Scientist: The surface this antibody Fv covers on bacterial nicotinate-nucleotide adenylyltransferase is mostly helical, with three consecutive lysines beside a patch of leucines and tyrosines.

The target sequence: MKVGLYFGSFNPIHIGHLIIANHIAEYSDLDQVWFVVTPHNPFKKKSSLLDNYQRLEMVYRATKDYQRLQPSNIEFNLPQPNYTVNTLVHLQEKYPNYEFALIMEKTT

The starting binder: VH: EVHLVESGGALVKPGGSLKLSCAASGFTFRIGLMSWVRQTPDKRLEWVATIITYNGDTYYPDSVKGQFTISRDNAKNTLYLQMSSLKSEDTAMYYCSITTSSGEEYWGQGTSVTVSS VL: DVLMTQTPLSLPVSLGDQASISCKSSQSLLDDDGDNALEWYLQKPGQSPKLLVYKASNRYSGVPDRFSGSGSGTDFTLKISRVEAEDLGTYYCFQTFLESFAFGGGTKLEIK

Folding the sequences together gives this model.
């Protein structure tokens, strides 16, 4: 399985994010695109916990009808700060049969 | 309809043990955290335990650490508080509190625990 | 643990008065986002506590606009612009860092 990782705070997720993710899923060799929600202010206080859950829930609601798109909370239990290389190592350990690719927005 | 129902409060002797339950239902969002809060006869509120539903992490104040254990049944949204080595200072009304992932907050009506000879 | 100190312990009022309740924490509750980890609760006689204010100044759903929270860091205030009979009870501040949740000692709002 080949998975594209779309990192962001998604605060909130919007149609622009969905357009980019759907285009990549359709016109690349990726099987899925994961919206990797970046946790805000690690889970140290109630409001940060709820904010992180709310953003994840909004990504879920925005992507639930697209079979190739899904949210990911993989960074929620990782040590802060969330460096992309550390998240990739963790994902490869958890999903050894998957290939992961980074998705990056470009400025025009 | 949202429902929180605490149970298991009793009169116990010092050194005794007790297990409280809180049954939760009727939520439209996932539960984010669940807590036990007690109110002593002098009306002071004391937080005694929290469990984070996402990862199962638990938190306790030093006053009850090693004495109380919070747990949940993942399938039933049921919260438990196992209390051991009970002392007279543990006499209180014990409330269950739930905060959903959307930030909605609910409290039960409480269950009474009395520790007396 | 974080110590939460409320003043006054008892606040006698007449209906229609403005009321002001203070809460002080032993540590700053301000985080890197500019949010304060502080809540206010009201417990009416014979009832469980009810959330009034979160993040120091945000009214919870259904809470009348006569309630306002303010302050930052270590010093916080709850104001009631015109006290009604339904506002009587005990008010608690609560700090919301997950490892050290702590209530203030309470302020009883009662009729003179």
């Amino acid at each position: 399985m080949k998975v594209g990782l779309y990192f962001g705070s998604f605060n909130p997720i919007h149609i622009g994010h969905l357009i980019i993710a759907n285009h990549i899923a359709e016109y690349s060799d990726l099987d899925q695109v994961w919206f990797v929600v970046t946790p805000h202010n690690p889970f140290k206080k109630k409001s940060s916990l709820l904010d992180n859950y709310q953003r994840l829930e909004m990504v879920y609601r925005a992507t639930k009808d697209y079979q190739r798109l899904q949210p990911s909370n993989i960074e929620f239990n990782l040590p802060q700060p969330n460096y992309t290389v550390n998240t990739l190592v963790h994902l490869q350990e958890k999903y050894p049969n998957y290939e992961f690719a980074l998705i990056m927005e470009k400025t025009t | 309809e949202v429902h929180l129902v605490e149970s298991g409060g009793a009169l116990v002797k010092p050194g005794g043990s007790l297990k409280l339950s809180c049954a939760a239902s009727g939520f439209t969002f996932r539960i984010g955290l669940m807590s036990w809060v007690r109110q002593t006869p002098d009306k002071r509120l004391e937080w005694v335990a929290t469990i984070i539903t996402y990862n199962g992490d638990t938190y306790y104040p030093d006053s009850v650490k090693g004495q109380f254990t919070i747990s949940r049944d993942n399938a039933k949204n049921t919260l438990y508080l196992q209390m051991s080595s009970l002392k007279s200072e543990d006499t209180a009304m014990y409330y269950c509190s739930i905060t959903t992932s959307s930030g909605e907050e609910y409290w039960g009506q409480g269950t009474s625990v009395t520790v007396s000879s | 643990d974080v110590l939460m100190t409320q003043t006054p312990l008892s606040l006698p009022v007449s209906l229609g008065d403005q009321a002001s309740i203070s809460c002080k924490s032993s540590q700053s509750l301000l985080d890197d986002d500019g949010d304060n980890a502080l809540e206010w609760y009201l417990q009416k006689p014979g009832q469980s506590p009810k959330l009034l204010v979160y993040k120091a100044s945000n009214r919870y759903s259904g809470v009348p606009d006569r309630f306002s929270g303010s302050g930052s860091g270590t010093d916080f205030t709850l104001k009631i612009s015109r006290v009604e009979a339904e506002d009587l009870g005990t008010y608690y501040c609560f700090q919301t860092f997950l490892e050290s949740f702590a209530f203030g000692g309470g302020t009883k709002l009662e009729i003179k």

What holds them together?

Colleague: All structures and outcomes here are computed and would need experimental confirmation. Numbering is sequential along each chain; binder residues carry VH or VL, and the rest are the target's. Target K46 forms salt bridges with VH E105 and VL E39, while CDR-L3 makes backbone hydrogen bonds to K44 and K46. The VH loops cover L49, L50 and Y53.

Scientist: The first round combines VH F29L, VH S101G and VL F97M. The original residues rest against R61, Y53 and K45, respectively. What happens?

Colleague: The variant scores below the start, which stays the incumbent, our best design so far. It has no reliable pose, but losing two rings and loosening CDR-H3 with glycine may cost packing.

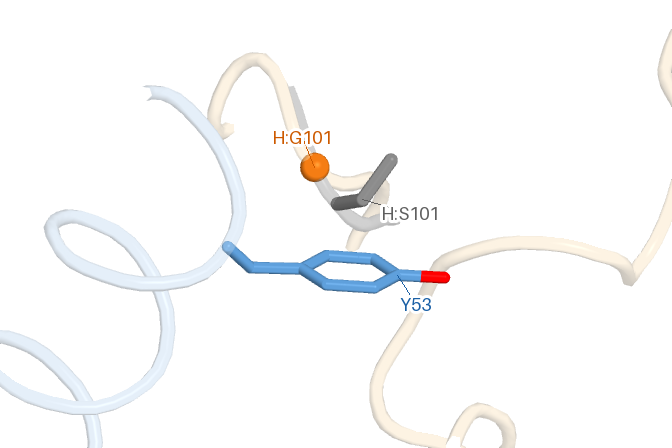
VH S101G beside target Y53, with the old side chain gray, the new one orange and target residues blue. Throughout, dashed lines are the polar contacts of just the one model drawn; the text counts only contacts that most of the models share.

Scientist: Next come VL N58E, at a position without steady contact, VL F97D, which replaces the ring against K45, and VL L98I, where leucine lies along K44, K45 and K46.

Colleague: Predicted binding is about the same, so the incumbent stays. VL I98 keeps the backbone bond to K44 and trades packing there for L49. VL D97 only grazes K44 and K45, and VL E58 remains uninvolved. Small gains and losses may cancel.

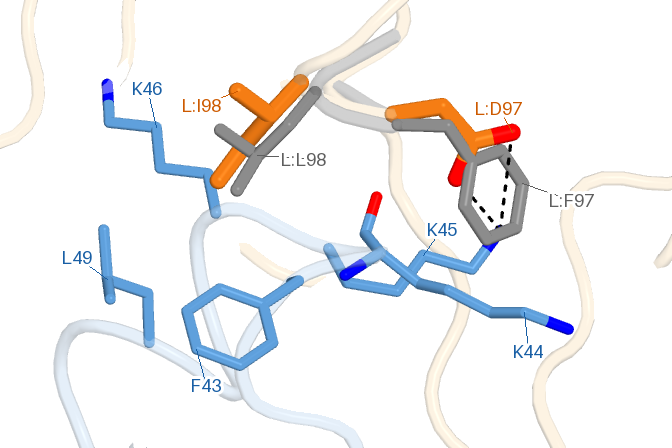
VL L98I and VL F97D with target K44, K45, K46 and L49.

Scientist: What about VL K55P with VL L98N? The lysine touches S47, and the leucine lines the target's three lysines.

Colleague: That pair is much less likely to bind, by the model, and its placement is uncertain. Proline could distort CDR-L2, while polar asparagine may suit the lysines' hydrocarbon stems poorly.

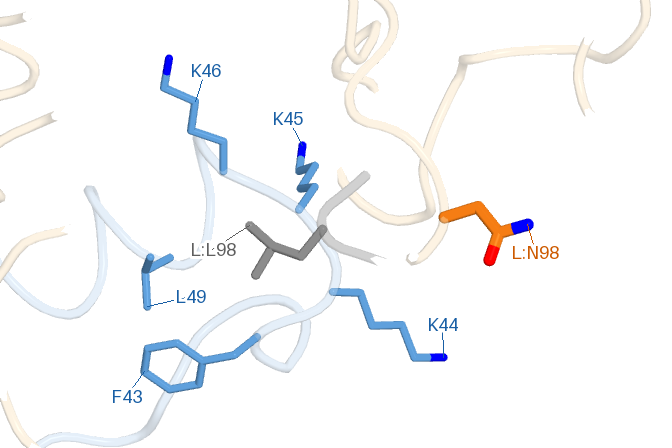
VL L98N overlaid on the earlier pose, near target K44, K45 and K46.

Scientist: VH G32 skims L49 and Y53, while VH T99 sits against K46 and L50. How do VH G32R and VH T99N fare?

Colleague: They score far below the incumbent. No dependable contacts emerge, but arginine may be too bulky there, and asparagine lacks threonine's methyl group for packing.

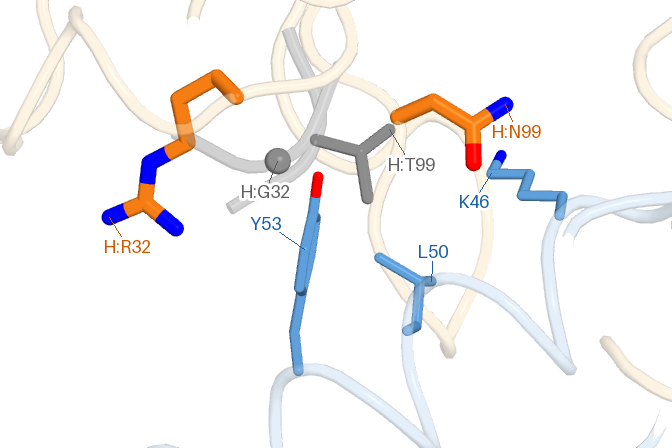
VH T99N and VH G32R overlaid on the earlier pose, with target K46, L50 and Y53.

Scientist: And VH G32K at that lightly touching glycine, with VL D33Y replacing an aspartate that hydrogen-bonds to N41?

Colleague: This is expected to be a weaker binder. The geometry is unresolved; crowding by the long lysine or loss of the hydrogen bond could be responsible.

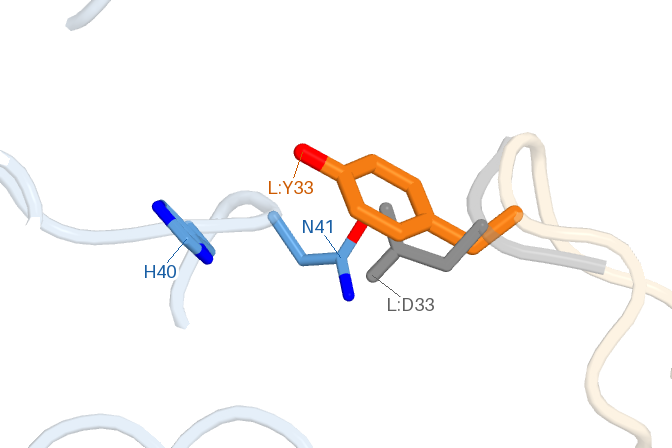
VL D33Y near target H40 and N41.

Scientist: Now take VH L33A, VH S102A and VL E39D. The leucine contacts L49, the serine brushes Q54, and the glutamate pairs with K46.

Colleague: The variant is predicted to bind far more weakly, with no settled pose. Aspartate keeps the charge but is one carbon shorter, so it may fail to reach K46. Trimming the leucine could also leave a gap.

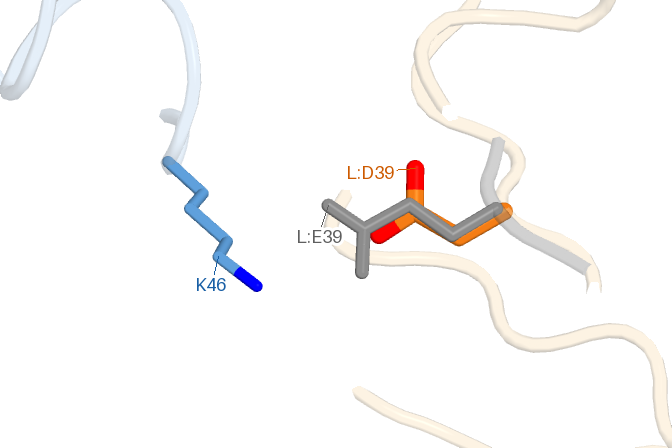
VL E39D overlaid on the earlier pose, beside target K46.

Scientist: What of VH G32A, VH N55K and VL L98W? These replace the glycine near L49 and Y53, a hydrogen-bond partner of N77, and the leucine along the lysines.

Colleague: Together they score far below the incumbent. Without a trustworthy structure I can only suggest that tryptophan crowds the lysine stretch, or that the new lysine disrupts a polar contact.

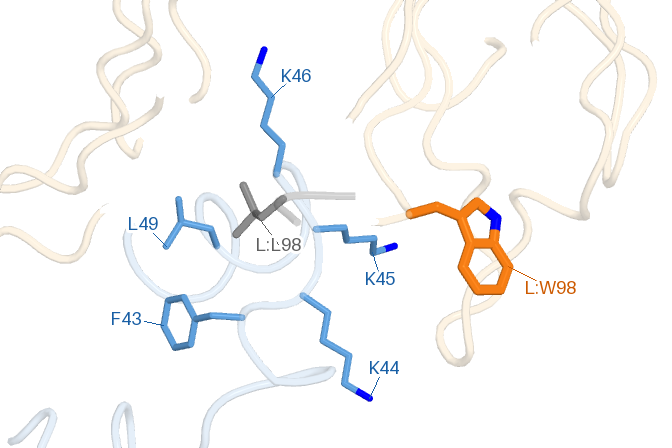
VL L98W overlaid on the earlier pose, with target K44, K45, K46 and L49.

Scientist: VL L98W replaces that leucine again, now alongside VH R30K and VL D33Q. The arginine forms a salt bridge with E57, and the aspartate bonds to N41.

Colleague: By the model, this is less likely to bind, and its contacts are unclear. Both tryptophan variants fall short, hinting at a size limit, though neither isolates that substitution.

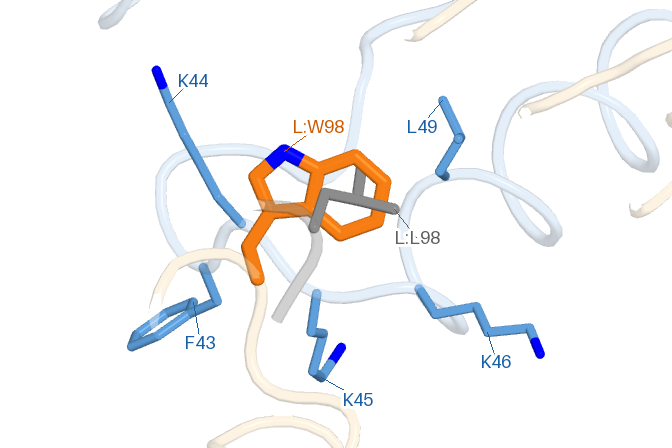
VL L98W among target F43, K44, K45, K46 and L49.

Scientist: Suppose we have VH R30L, VH S101V and VL L98I, changing the bridge to E57, the serine against Y53 and the same leucine.

Colleague: This design is predicted to bind more tightly and becomes the incumbent, carrying all three forward. VH L30 lies against E57 without a salt bridge, and VH V101 touches both Y53 and Q54. VL I98 keeps the lysine contacts and adds L49, which VH L33 lets go. Broader nonpolar packing may explain the gain. The isoleucine also appeared in the neutral second round, so I cannot credit it alone.

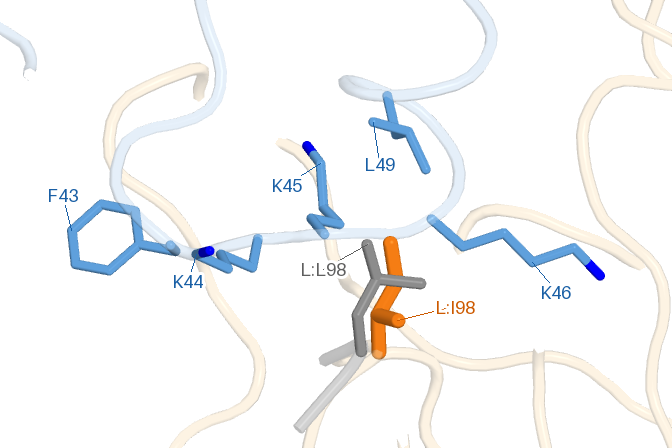
VL L98I with target K44, K45, K46 and L49.

Scientist: In that design, VH L33 just grazes K46 and VL D32 has no steady partner. What do VH L33T and VL D32E do?

Colleague: The result is expected to be a much weaker binder, with no reliable placement. Those sparse contacts don't explain it; perhaps the leucine supports the shape of its loop.

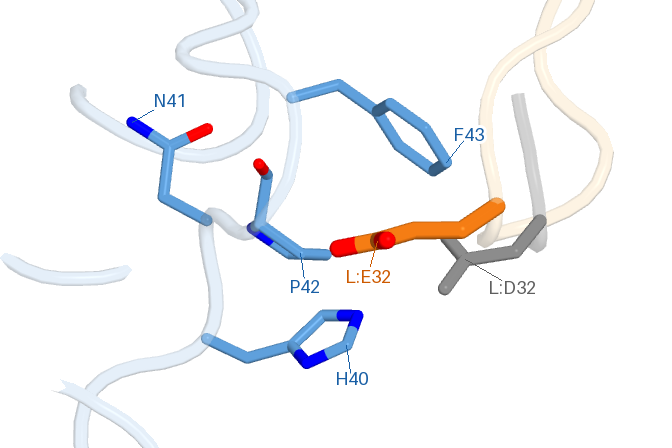
VL D32E overlaid on the earlier pose, near target H40, N41, P42 and F43.

Scientist: Next are VL D31Y and VL F97N. Both old residues contact K45, the aspartate with a salt bridge.

Colleague: The pair scores above the incumbent, and both are kept. VL Y31 spreads across P42 and K45, while VL N97 only brushes K44. VH F29 loses R61, and VL I98 loses its packing with K45 and L49. Aromatic rings sit well against proline, and VL D35 provides a salt bridge to K45 in this design, so tyrosine plausibly helps, though the two substitutions aren't separated.

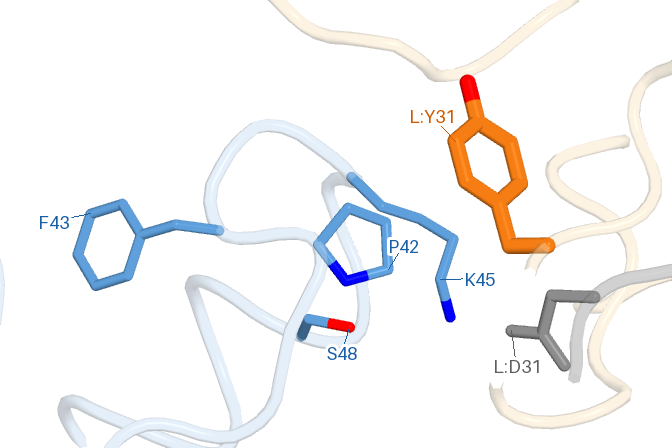
VL D31Y with target P42, F43, K45 and S48.

Scientist: Then VH S102L, VL D35Y and VL T96Q? The serine skims Q54, the aspartate makes that bridge, and the threonine nestles against K46, bonding backbone to backbone.

Colleague: They are predicted to bind much more weakly, and no clear pose emerges. K45 loses an acidic partner, and the longer glutamine might push the backbones apart.

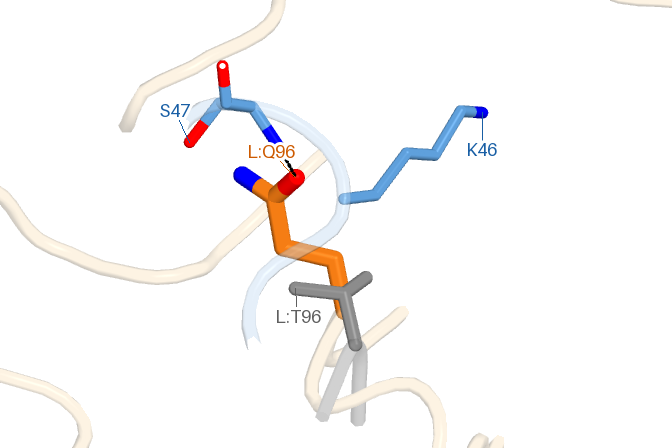
VL T96Q beside target K46 and S47.

Scientist: What about VH G32A alone? The glycine now makes only glancing contact with L50.

Colleague: It is more likely to bind, by the model, and joins the incumbent. The alanine has no steady target contact itself. However, VH L30 gains Y60, and VH I31 gains packing with Y53 and a backbone hydrogen bond to E57, although VL I98 loses K46. Alanine restricts the backbone more than glycine, so it may settle CDR-H1 against the helix. That shifts suspicion in round seven toward its companions, though the background differed.

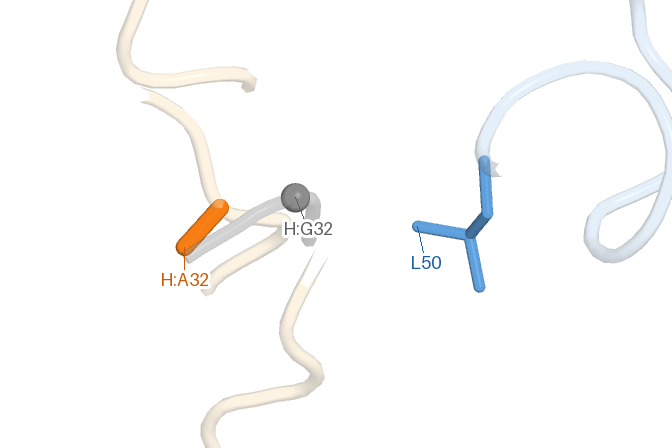
VH G32A near target L50.

Scientist: VH N55 now hydrogen-bonds to Y53, and VH V101 rests on Y53 and Q54. How do VH N55L and VH V101I compare?

Colleague: They score far below the incumbent. VH L55 touches Y53 without the hydrogen bond. VH I101 reaches E57, while VH L30 loses E57 and Y60 and VH I31 loses its backbone bond. The larger isoleucine may be displacing CDR-H1.

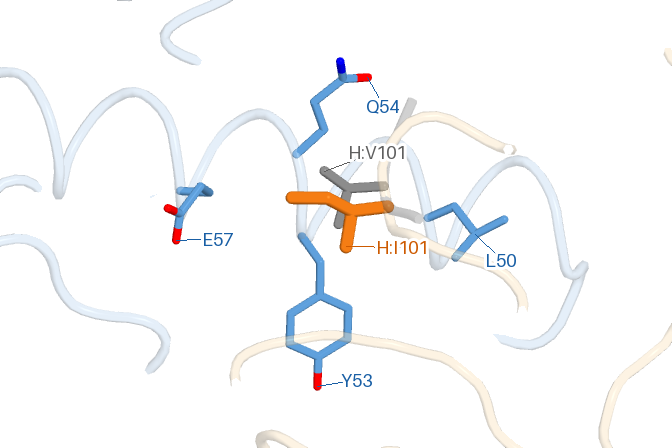
VH V101I with target L50, Y53, Q54 and E57.

Scientist: And if VH V101I replaces that valine alongside VL Y31M and VL N97L? The tyrosine covers P42 and K45; the asparagine grazes K44.

Colleague: That is expected to be a weaker binder. VL M31 keeps only K45, and VL L97 makes little contact, though VL I98 gains F43, K45 and K46. VH I101 forms a backbone hydrogen bond with Q54 and again reaches E57, as CDR-H1 loses packing with Y53, E57 and Y60. The recurrence suggests the two VH loops compete for room.

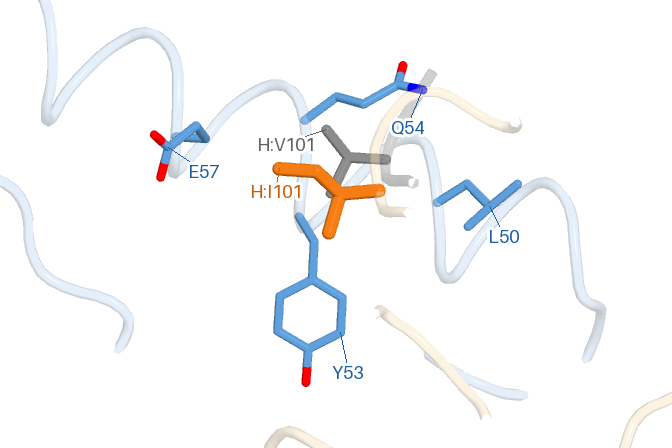
VH V101I shown against target Y53, Q54 and E57.

Scientist: Consider VH Y54R, VL D33T and VL F101L. The tyrosine meets Y53, L56 and N73, the aspartate touches N41 and bridges to K45, and the phenylalanine flanks K46.

Colleague: The model makes this far less likely to bind and cannot place it confidently. Two packing rings disappear, and the binder becomes more positive against a lysine-rich site; either could hurt.

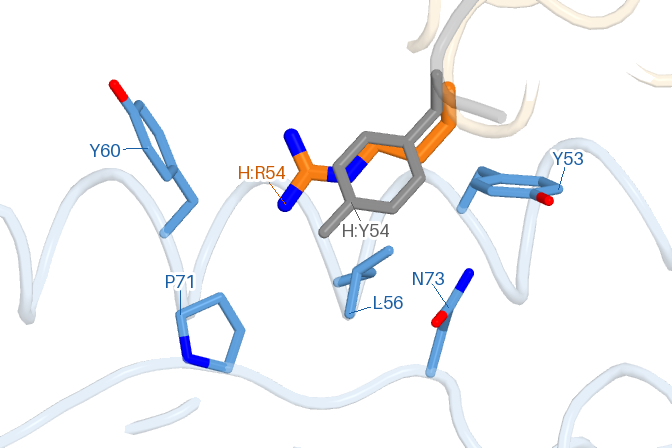
VH Y54R overlaid on the earlier pose, with target Y53, L56, Y60 and N73.

Scientist: What follows from VH N55F and VH S102L, replacing the hydrogen bond to Y53 and the light touch on Q54?

Colleague: The variant is predicted to bind more weakly. VH L102 settles against Q54, and VH F55 covers Y53, L56 and N73, but VH Y54 loses Y53 and L56. CDR-H1 also rearranges its contacts around E57 and R61. The new ring seems to take over its neighbor's packing while giving up a hydrogen bond.

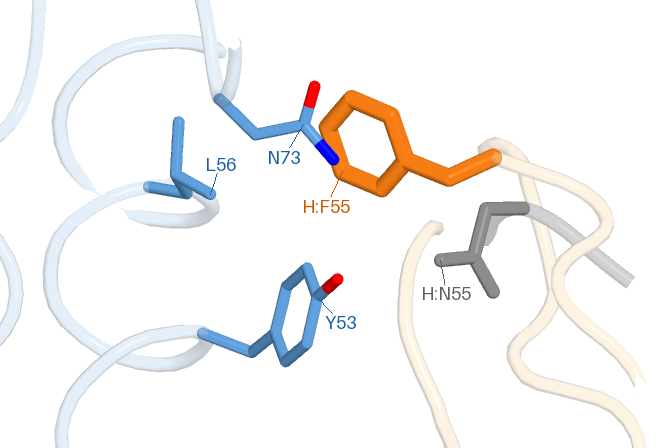
VH N55F with target Y53, L56 and N73.

Scientist: How about VL A37M and VL T96V? The alanine sits against K45, and the threonine has its packing and backbone bond with K46.

Colleague: They score far below the incumbent, without a dependable pose. Methionine may overfill a small space. Valine could keep the backbone bond, but lacks a hydroxyl that might matter locally.

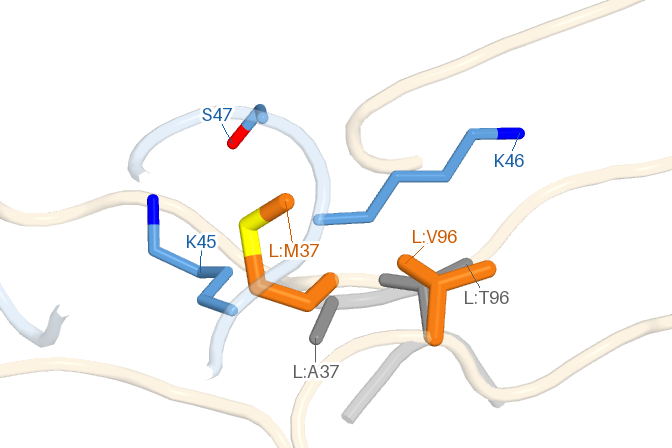
VL T96V and VL A37M overlaid on the earlier pose, near target K45, K46 and S47.

Scientist: Which design comes out best overall?

Colleague: The incumbent from round thirteen, carrying VH R30L, VH G32A, VH S101V, VL D31Y, VL F97N and VL L98I. It is predicted to bind far more tightly than the start, with moderate confidence in its interface.

Its sequence: VH: EVHLVESGGALVKPGGSLKLSCAASGFTFLIALMSWVRQTPDKRLEWVATIITYNGDTYYPDSVKGQFTISRDNAKNTLYLQMSSLKSEDTAMYYCSITTVSGEEYWGQGTSVTVSS VL: DVLMTQTPLSLPVSLGDQASISCKSSQSLLYDDGDNALEWYLQKPGQSPKLLVYKASNRYSGVPDRFSGSGSGTDFTLKISRVEAEDLGTYYCFQTNIESFAFGGGTKLEIK

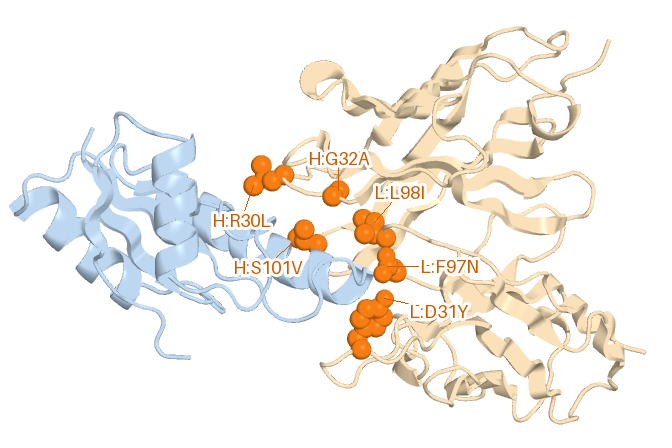
The whole final complex, with the target pale blue, the binder pale orange and side chains that differ from the start as orange spheres.

Scientist: So what does this target want from a binder?

Colleague: The predictions favor acids around its lysines: VL E99 for K44, VL D33 and VL D35 for K45, and VL E39 and VH E105 for K46. Compact VL T96 and VL I98 supply backbone bonds, with small VL A37 and aromatic VL Y31 and VL F101 packing alongside.

Over the neighboring helical patch, they favor moderate nonpolar side chains at VH L30, VH I31, VH L33 and VH V101, a ring at VH Y54, and polar VH N55 bonding to Y53. VH A32, the only substitution isolated, appears to help by shaping its loop.

The cautions come from combined substitutions, so they are less certain. The predictions favor avoiding shorter or uncharged replacements for those acids, long basic residues at VH 32, hydrophobic ones at VH 55, and extra bulk at VH 101 or VL 37, 96 and 98, where a larger side chain may cost its neighbors their contacts.